# A nanobody interface with a Bacillus spore coat protein

The target is a spore coat protein from an unclassified Bacillus.

Target sequence: MVNYINKPQSSLYTILEMIREKKEVIPFCLITPNGNLFNTVSVNGRFGTVYSPVFTMKELDRESGCLVLNVLIPVDMEGCPVEIGSDLYSLLFTKDHITMNVDCLCGIIPLPPELINRYLPIPEPKCK

Starting nanobody, numbered sequentially along the chain: EVQLVESGGGLVQAGGSLRLSCVASGITIDFYALAWYRQPPGNERDWVATIGLNRIEYADSVKGRFTVSRDNAKNTLYLQMNSLEPEDTATYYCWDQDDGIWGQGTLVTVSS

Every structure and effect described here rests on a computer model's assessment of the interface, not on measurement.

## CDR1 and its partner loops

Step 1. What does Y32F/R55D do? Binder Tyr32 grazes target Lys95 and Asn117. Binder Arg55 rests against target Glu114 and hydrogen-bonds to its backbone, close to the target's like-charged Arg118.

Prediction: The pair is predicted to impair binding. Phe32 remains peripheral, Asp55 holds no lasting contact, and binder Trp95 leaves target Leu120. Losing the Glu114 contacts may outweigh any relief from charge repulsion.

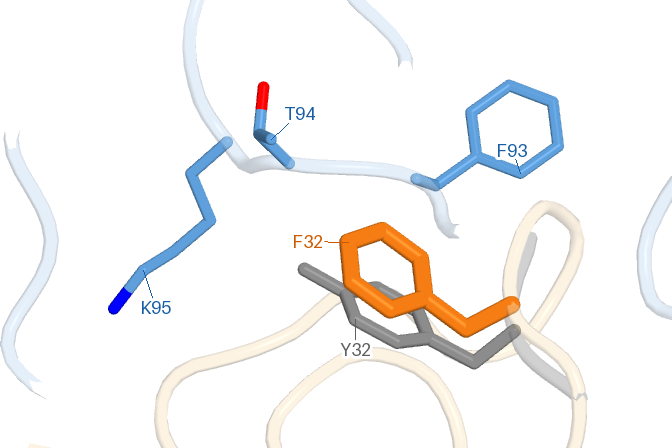
Y32F beside target Phe93, Thr94 and Lys95, with the old side chain gray, the new one orange and target residues blue. Each close-up shows one of several predicted models, with close polar atoms joined by dashes; some don't hold up in repeat predictions, and the text doesn't count them.

Step 2. How does the starting design respond to Y32Q/Q97W? Unlike the marginal Tyr32, binder Gln97 in CDR3 lies against target Leu92 and Leu120 and hydrogen-bonds with Arg46 and the backbone of Arg118 and Leu120.

Prediction: A large predicted loss follows, with no reliable placement of the binder. Tryptophan may be too bulky for the site and unable to reproduce glutamine's hydrogen bonds.

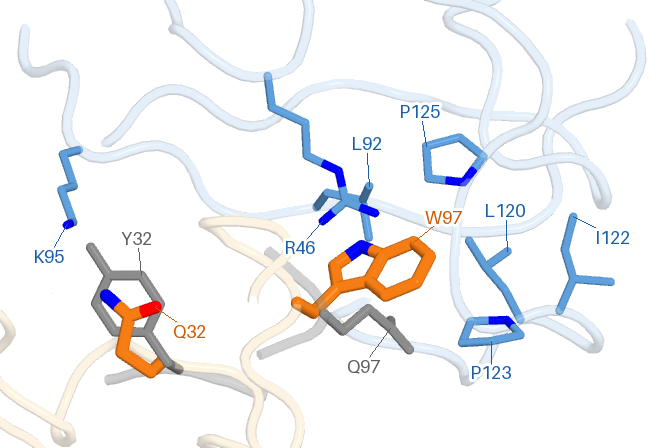
Q97W and Y32Q with target Arg46, Leu92, Lys95 and Leu120.

Step 3. What about A33T/W95E? Binder Ala33 sits against target Asn117, and binder Trp95 in CDR3 covers target Leu120 and Pro123.

Prediction: These swaps are predicted to destabilize the complex severely. No trustworthy pose emerges. A charge beside nonpolar residues could be costly, as could crowding by threonine.

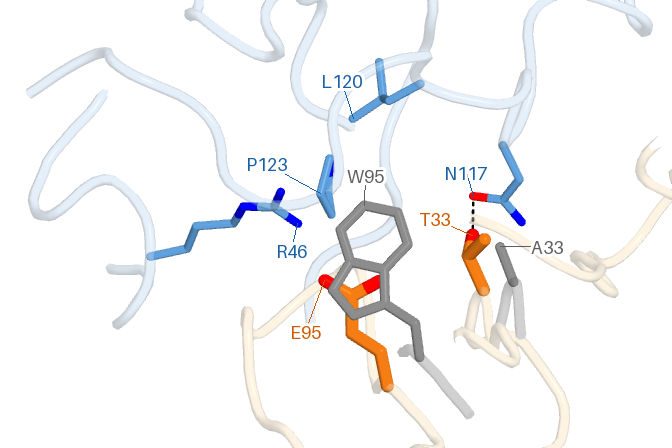
W95E and A33T with target Asn117, Leu120 and Pro123.

Step 4. What comes of Y32P/D99E? Binder Tyr32 only skims target Lys95 and Asn117, while binder Asp99 in CDR3 forms a salt bridge with that lysine.

Prediction: This is a predicted gain, and both swaps carry forward. Pro32 has no lasting contact, and Glu99 only brushes target Arg46 and Lys95. However, binder Ile29 now meets target Phe93 and Thr94, and binder Asp30 forms a salt bridge with target Lys58. Proline restricts the backbone and may shape CDR1 favorably, although neither swap is tested alone.

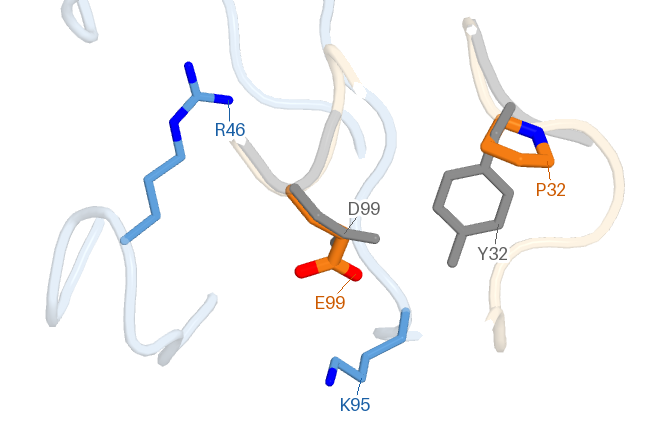
D99E and Y32P with target Arg46 and Lys95.

Step 5. What happens when T28W/W95V is added? Binder Thr28 in CDR1 grazes target Lys95, and binder Trp95 lies against target Leu120 and Pro123.

Prediction: The pair is predicted to improve binding and joins the best design so far, the basis for the next steps. Neither new residue holds a steady contact. Binder Ile29 leaves target Phe93 and Thr94, and binder Gln97 leaves target Leu92, so the contacts do not explain the gain.

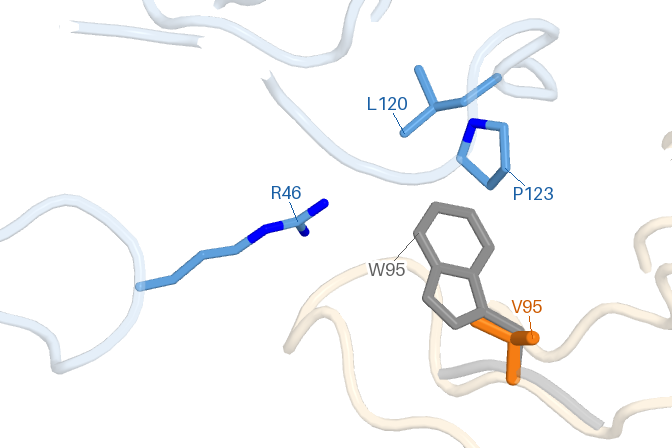
W95V with target Arg46, Leu120 and Pro123.

## CDR3 and the surface around target Phe93

Step 6. How does R55W/D98Y fare? Binder Arg55 engages target Glu114. Binder Asp98 nestles against target Leu92 and Phe93 and hydrogen-bonds to Asn117, to the Phe93 backbone and, through its own backbone, to Arg46.

Prediction: The predicted loss is large, and the binder's position becomes uncertain. Two bulky aromatics probably fit poorly where polar side chains made hydrogen bonds.

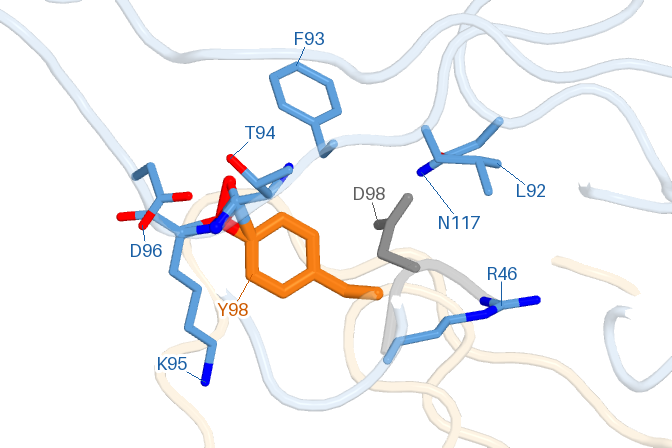
D98Y with target Arg46, Leu92, Phe93 and Asn117.

Step 7. What is the effect of D98S/G100H? Binder Asp98 links target Phe93 and Asn117, whereas binder Gly100 hardly reaches target Arg46.

Prediction: The swaps are predicted to impair binding greatly. His100 hydrogen-bonds to target Arg46 and touches Pro125, but Ser98 keeps only glancing contacts. Binder Phe31 gains a backbone bond to target Asn117 as binder Leu53 loses one. The additions apparently cannot replace the aspartate's network.

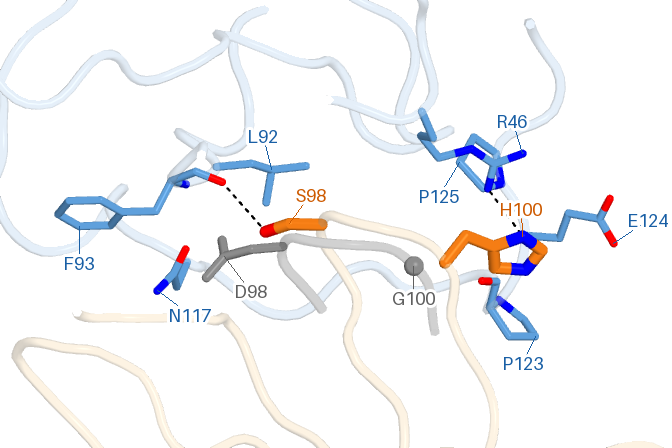
D98S and G100H with target Arg46, Phe93, Asn117 and Pro125.

Step 8. Where does T50E/Q97W lead? Binder Thr50 in CDR2 lightly touches target Asn117 and Tyr119. Binder Gln97 now hydrogen-bonds to the target backbone at Asn117 and Arg118.

Prediction: It leads to a large predicted loss, without a dependable pose. Q97W is shared with step 2, which casts suspicion on tryptophan without isolating it.

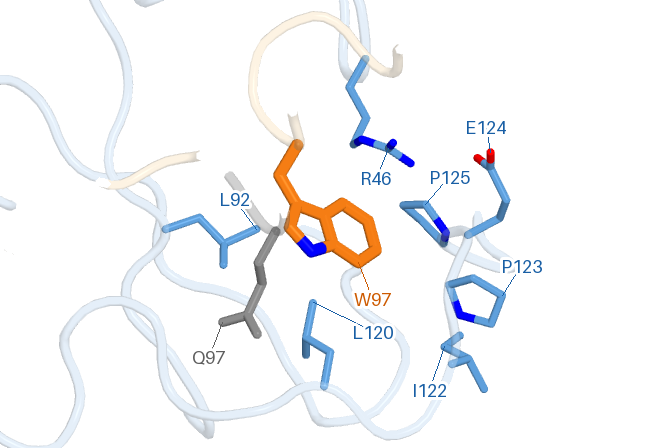
Q97W with target Arg46, Leu92, Leu120 and Pro123.

Step 9. What do the subtler swaps Q97E/E99D do? Binder Gln97 bonds to the target backbone and leans on target Leu120, while binder Glu99 skims target Arg46 and Lys95.

Prediction: They are predicted to destabilize the complex strongly. Glu97 keeps only its backbone bond to target Arg46, Asp99 stays marginal, and binder Leu53 and Asn54 leave target Ile116. Glutamate has glutamine's shape but lacks its side-chain hydrogen-bond donor, which likely matters opposite backbone carbonyls.

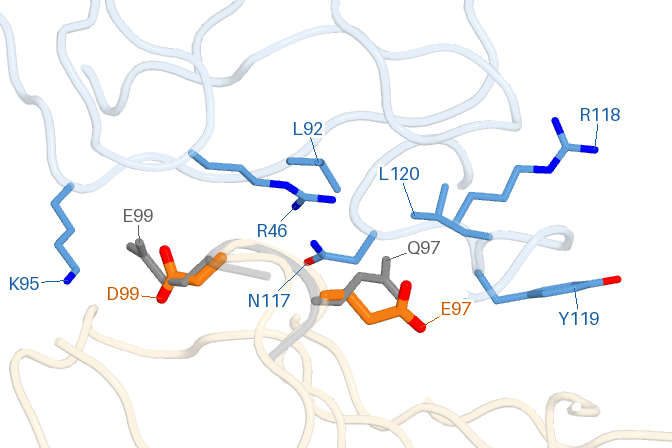
Q97E and E99D with target Arg46, Lys95, Asn117, Arg118 and Leu120.

Step 10. What about L53R/D98T? Binder Leu53 in CDR2 fits against target Val25, Phe93 and Ile116, and its backbone bonds to Asn117. Binder Asp98 also engages Phe93 and Asn117.

Prediction: A large predicted loss results. Arg53 retains only target Val25 and Phe93, Thr98 keeps only the bond to the Phe93 backbone, and binder Gln97 trades its bonds to target Asn117 and Arg118 for one to Leu120. Arginine may suit this nonpolar patch poorly, and threonine seems an incomplete substitute for aspartate.

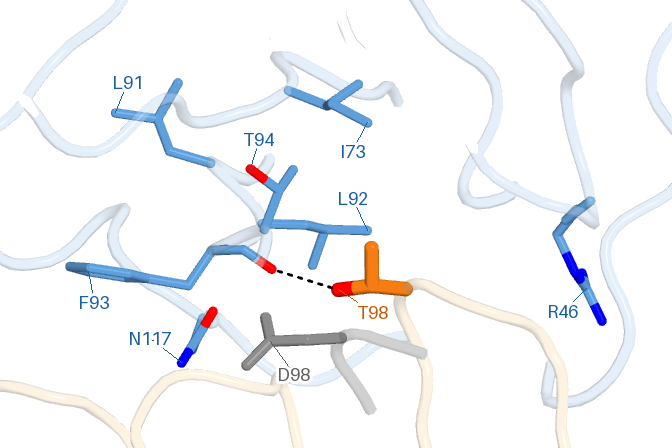
D98T with target Arg46, Leu92, Phe93 and Asn117.

Step 11. How does D98Q/E99D compare? Binder Asp98 contacts target Arg46, Leu92, Phe93 and Asn117, while binder Glu99 sits loosely by target Lys95.

Prediction: This pair is predicted to impair binding severely. Asp99 restores the salt bridge to target Lys95, and binder Arg55 gains one to target Glu24. Gln98, however, lacks the hydrogen bonds to target Phe93 and Asn117, which appear to matter more than the added charge pairs.

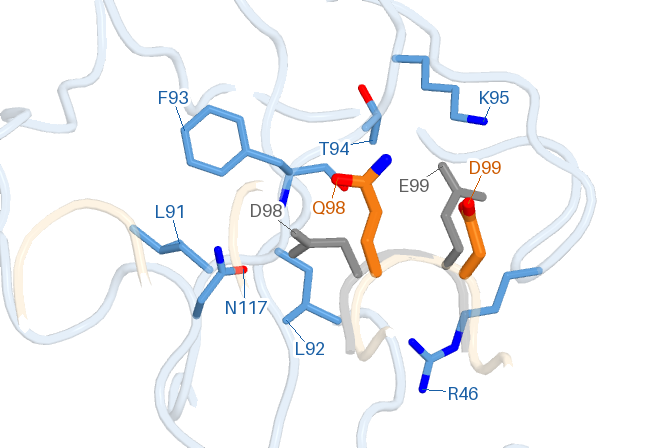
D98Q and E99D with target Arg46, Phe93, Lys95 and Asn117.

## CDR2 and the neighboring loops

Step 12. What follows from T50H/N54F? Binder Thr50 grazes target Asn117 and Tyr119. Binder Asn54 lies among target Glu24, Val25 and Ile116, hydrogen-bonding to the backbone of Val25 and Pro113.

Prediction: The outcome is a large predicted loss, with no well-defined complex. Phenylalanine cannot make asparagine's side-chain hydrogen bonds, and histidine may add crowding.

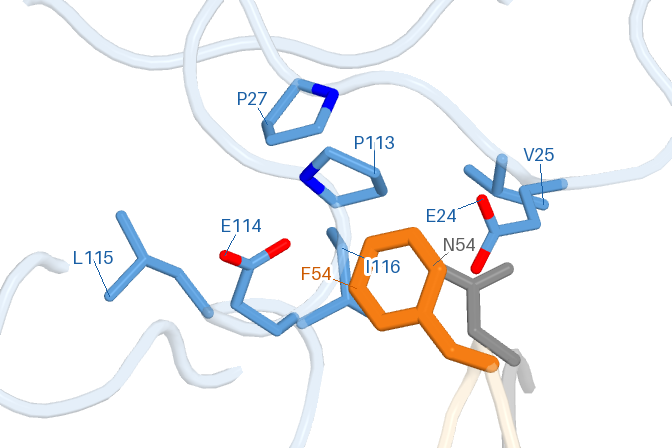
N54F, overlaid on the earlier design's pose, with target Glu24, Val25, Pro113 and Ile116.

Step 13. What does I29D/E57V change? Binder Ile29 in CDR1 rests on target Lys95, and binder Glu57 in CDR2 hydrogen-bonds to the backbone of target Tyr119.

Prediction: The swaps are predicted to destabilize the complex. Neither new residue keeps a steady contact, so Asp29 gains no salt bridge with the lysine. Binder Asn54 also leaves target Ile116, and binder Arg55 loses its bond to target Glu114, suggesting a looser CDR2.

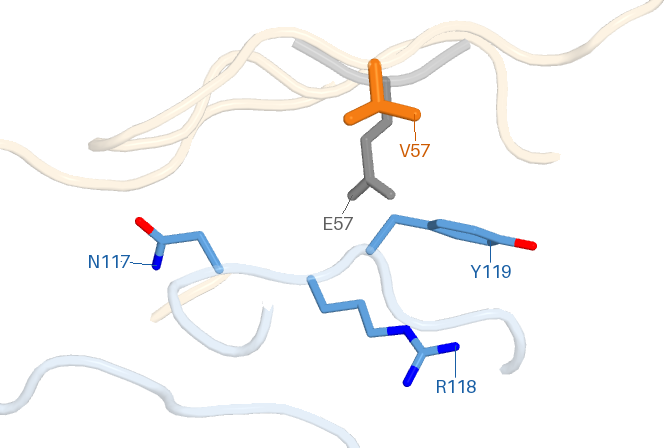
E57V with target Asn117, Arg118 and Tyr119.

Step 14. How does G52R/D98E turn out? Binder Gly52 only just reaches target Asn117, to which binder Asp98 hydrogen-bonds.

Prediction: It brings a large predicted loss, and no credible pose is found. Arginine may not fit where glycine sat, or glutamate may carry the same charge too far out to keep aspartate's bonds.

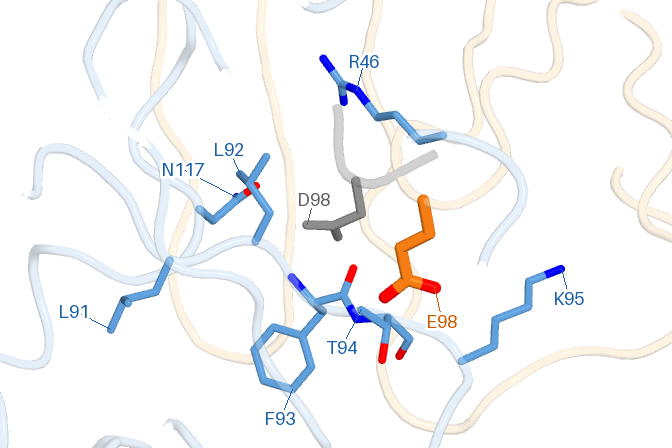
D98E with target Arg46, Leu92, Phe93 and Asn117.

Step 15. What about I29D/N54Y? Binder Ile29 touches target Lys95, and binder Asn54 bridges the target backbone at Val25 and Pro113.

Prediction: The combination is predicted to impair binding. Tyr54 still lies against target Glu24 and Val25 but loses Ile116 and the hydrogen bonds, while Asp29 merely brushes target Lys95. A new contact between binder Thr50 and target Tyr119 apparently cannot compensate.

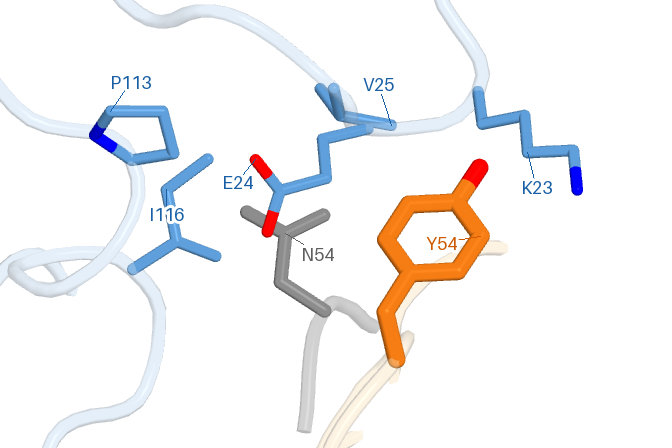
N54Y with target Glu24, Val25, Pro113 and Ile116.

Step 16. What if N54L/D98V makes both positions nonpolar? Binder Asn54 hydrogen-bonds to target Val25 and Pro113, and binder Asp98 to target Arg46, Phe93 and Asn117.

Prediction: The result is a predicted loss, and the binder shifts. Leu54 meets target Pro113 and Glu114, while Val98 meets target Asn44, Leu92 and Thr94 and bonds backbone to backbone with Arg46. Binder Phe31 settles on target Val25 and Phe93. This alternative packing may explain why the loss is milder than in earlier steps that replace Asp98.

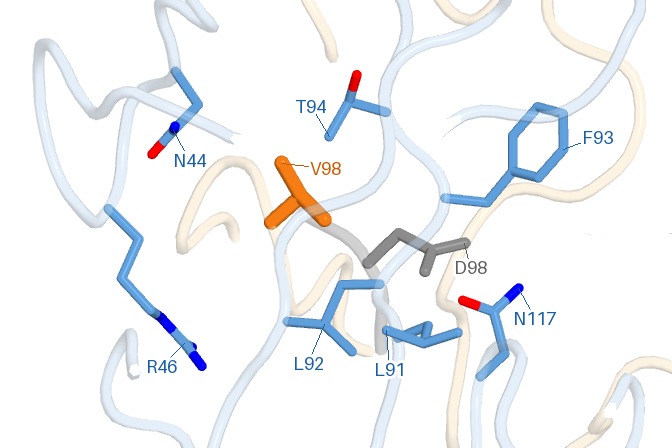
D98V with target Asn44, Arg46, Leu92 and Thr94.

Step 17. What does Q97M/D98G do in CDR3? Binder Gln97 and Asp98 both hydrogen-bond with target Arg46 and Asn117, and lean on target Leu120 and Phe93, respectively.

Prediction: The pair is predicted to destabilize the complex greatly. Met97 keeps the backbone bond to target Arg46 and touches Leu120 and Pro123, while Gly98 makes only faint contacts. Nonpolar packing seems unable to replace the lost hydrogen bonds, and glycine may loosen the loop.

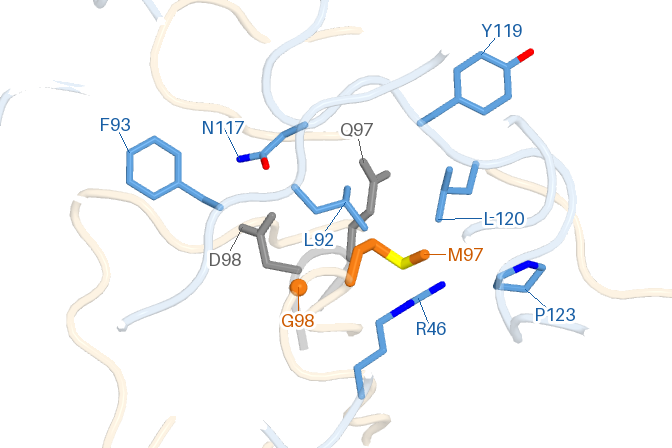
Q97M and D98G with target Arg46, Phe93, Asn117, Leu120 and Pro123.

## The whole interface

The best design overall comes from step 5 and carries T28W/Y32P/W95V/D99E. It shows a large predicted gain over the start, with a confidently modelled interface.

Final sequence: EVQLVESGGGLVQAGGSLRLSCVASGIWIDFPALAWYRQPPGNERDWVATIGLNRIEYADSVKGRFTVSRDNAKNTLYLQMNSLEPEDTATYYCVDQDEGIWGQGTLVTVSS

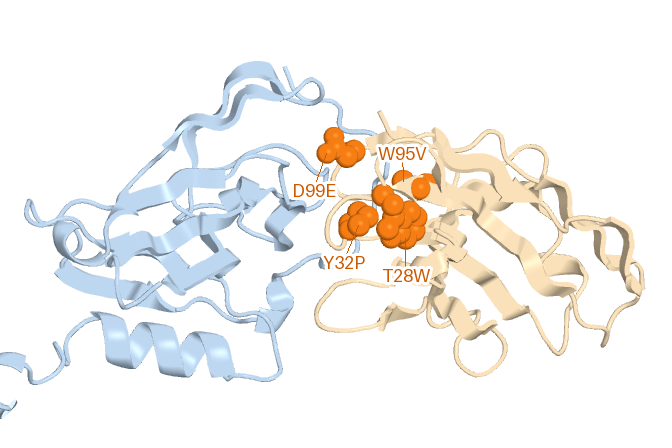
The final complex, with the target pale blue, the binder pale orange and the side chains that differ from the start as orange spheres.

What does this target want from a binder? The predictions favor polar side chains sized to hydrogen-bond with its backbone: binder Asn54, Gln97 and Asp98, supported by Arg55 and Glu57. They also favor nonpolar Leu53 against target Val25, Phe93 and Ile116, and small residues at binder positions 33, 50 and 52. The binder's framework aromatics Tyr37, Trp47 and Trp102, never varied, cover target Tyr119 and Pro123, while binder Asp30 and Arg45 pair with target Lys58 and Glu124.

The predicted gains come from swaps whose new side chains have little direct contact, leaving the central network in place. The predictions argue against aromatics at binder positions 54, 97 and 98, against even conservative replacements of Gln97 or Asp98, and against trading their hydrogen bonds for outlying salt bridges. Because every step pairs two swaps, each preference for a single position remains an inference.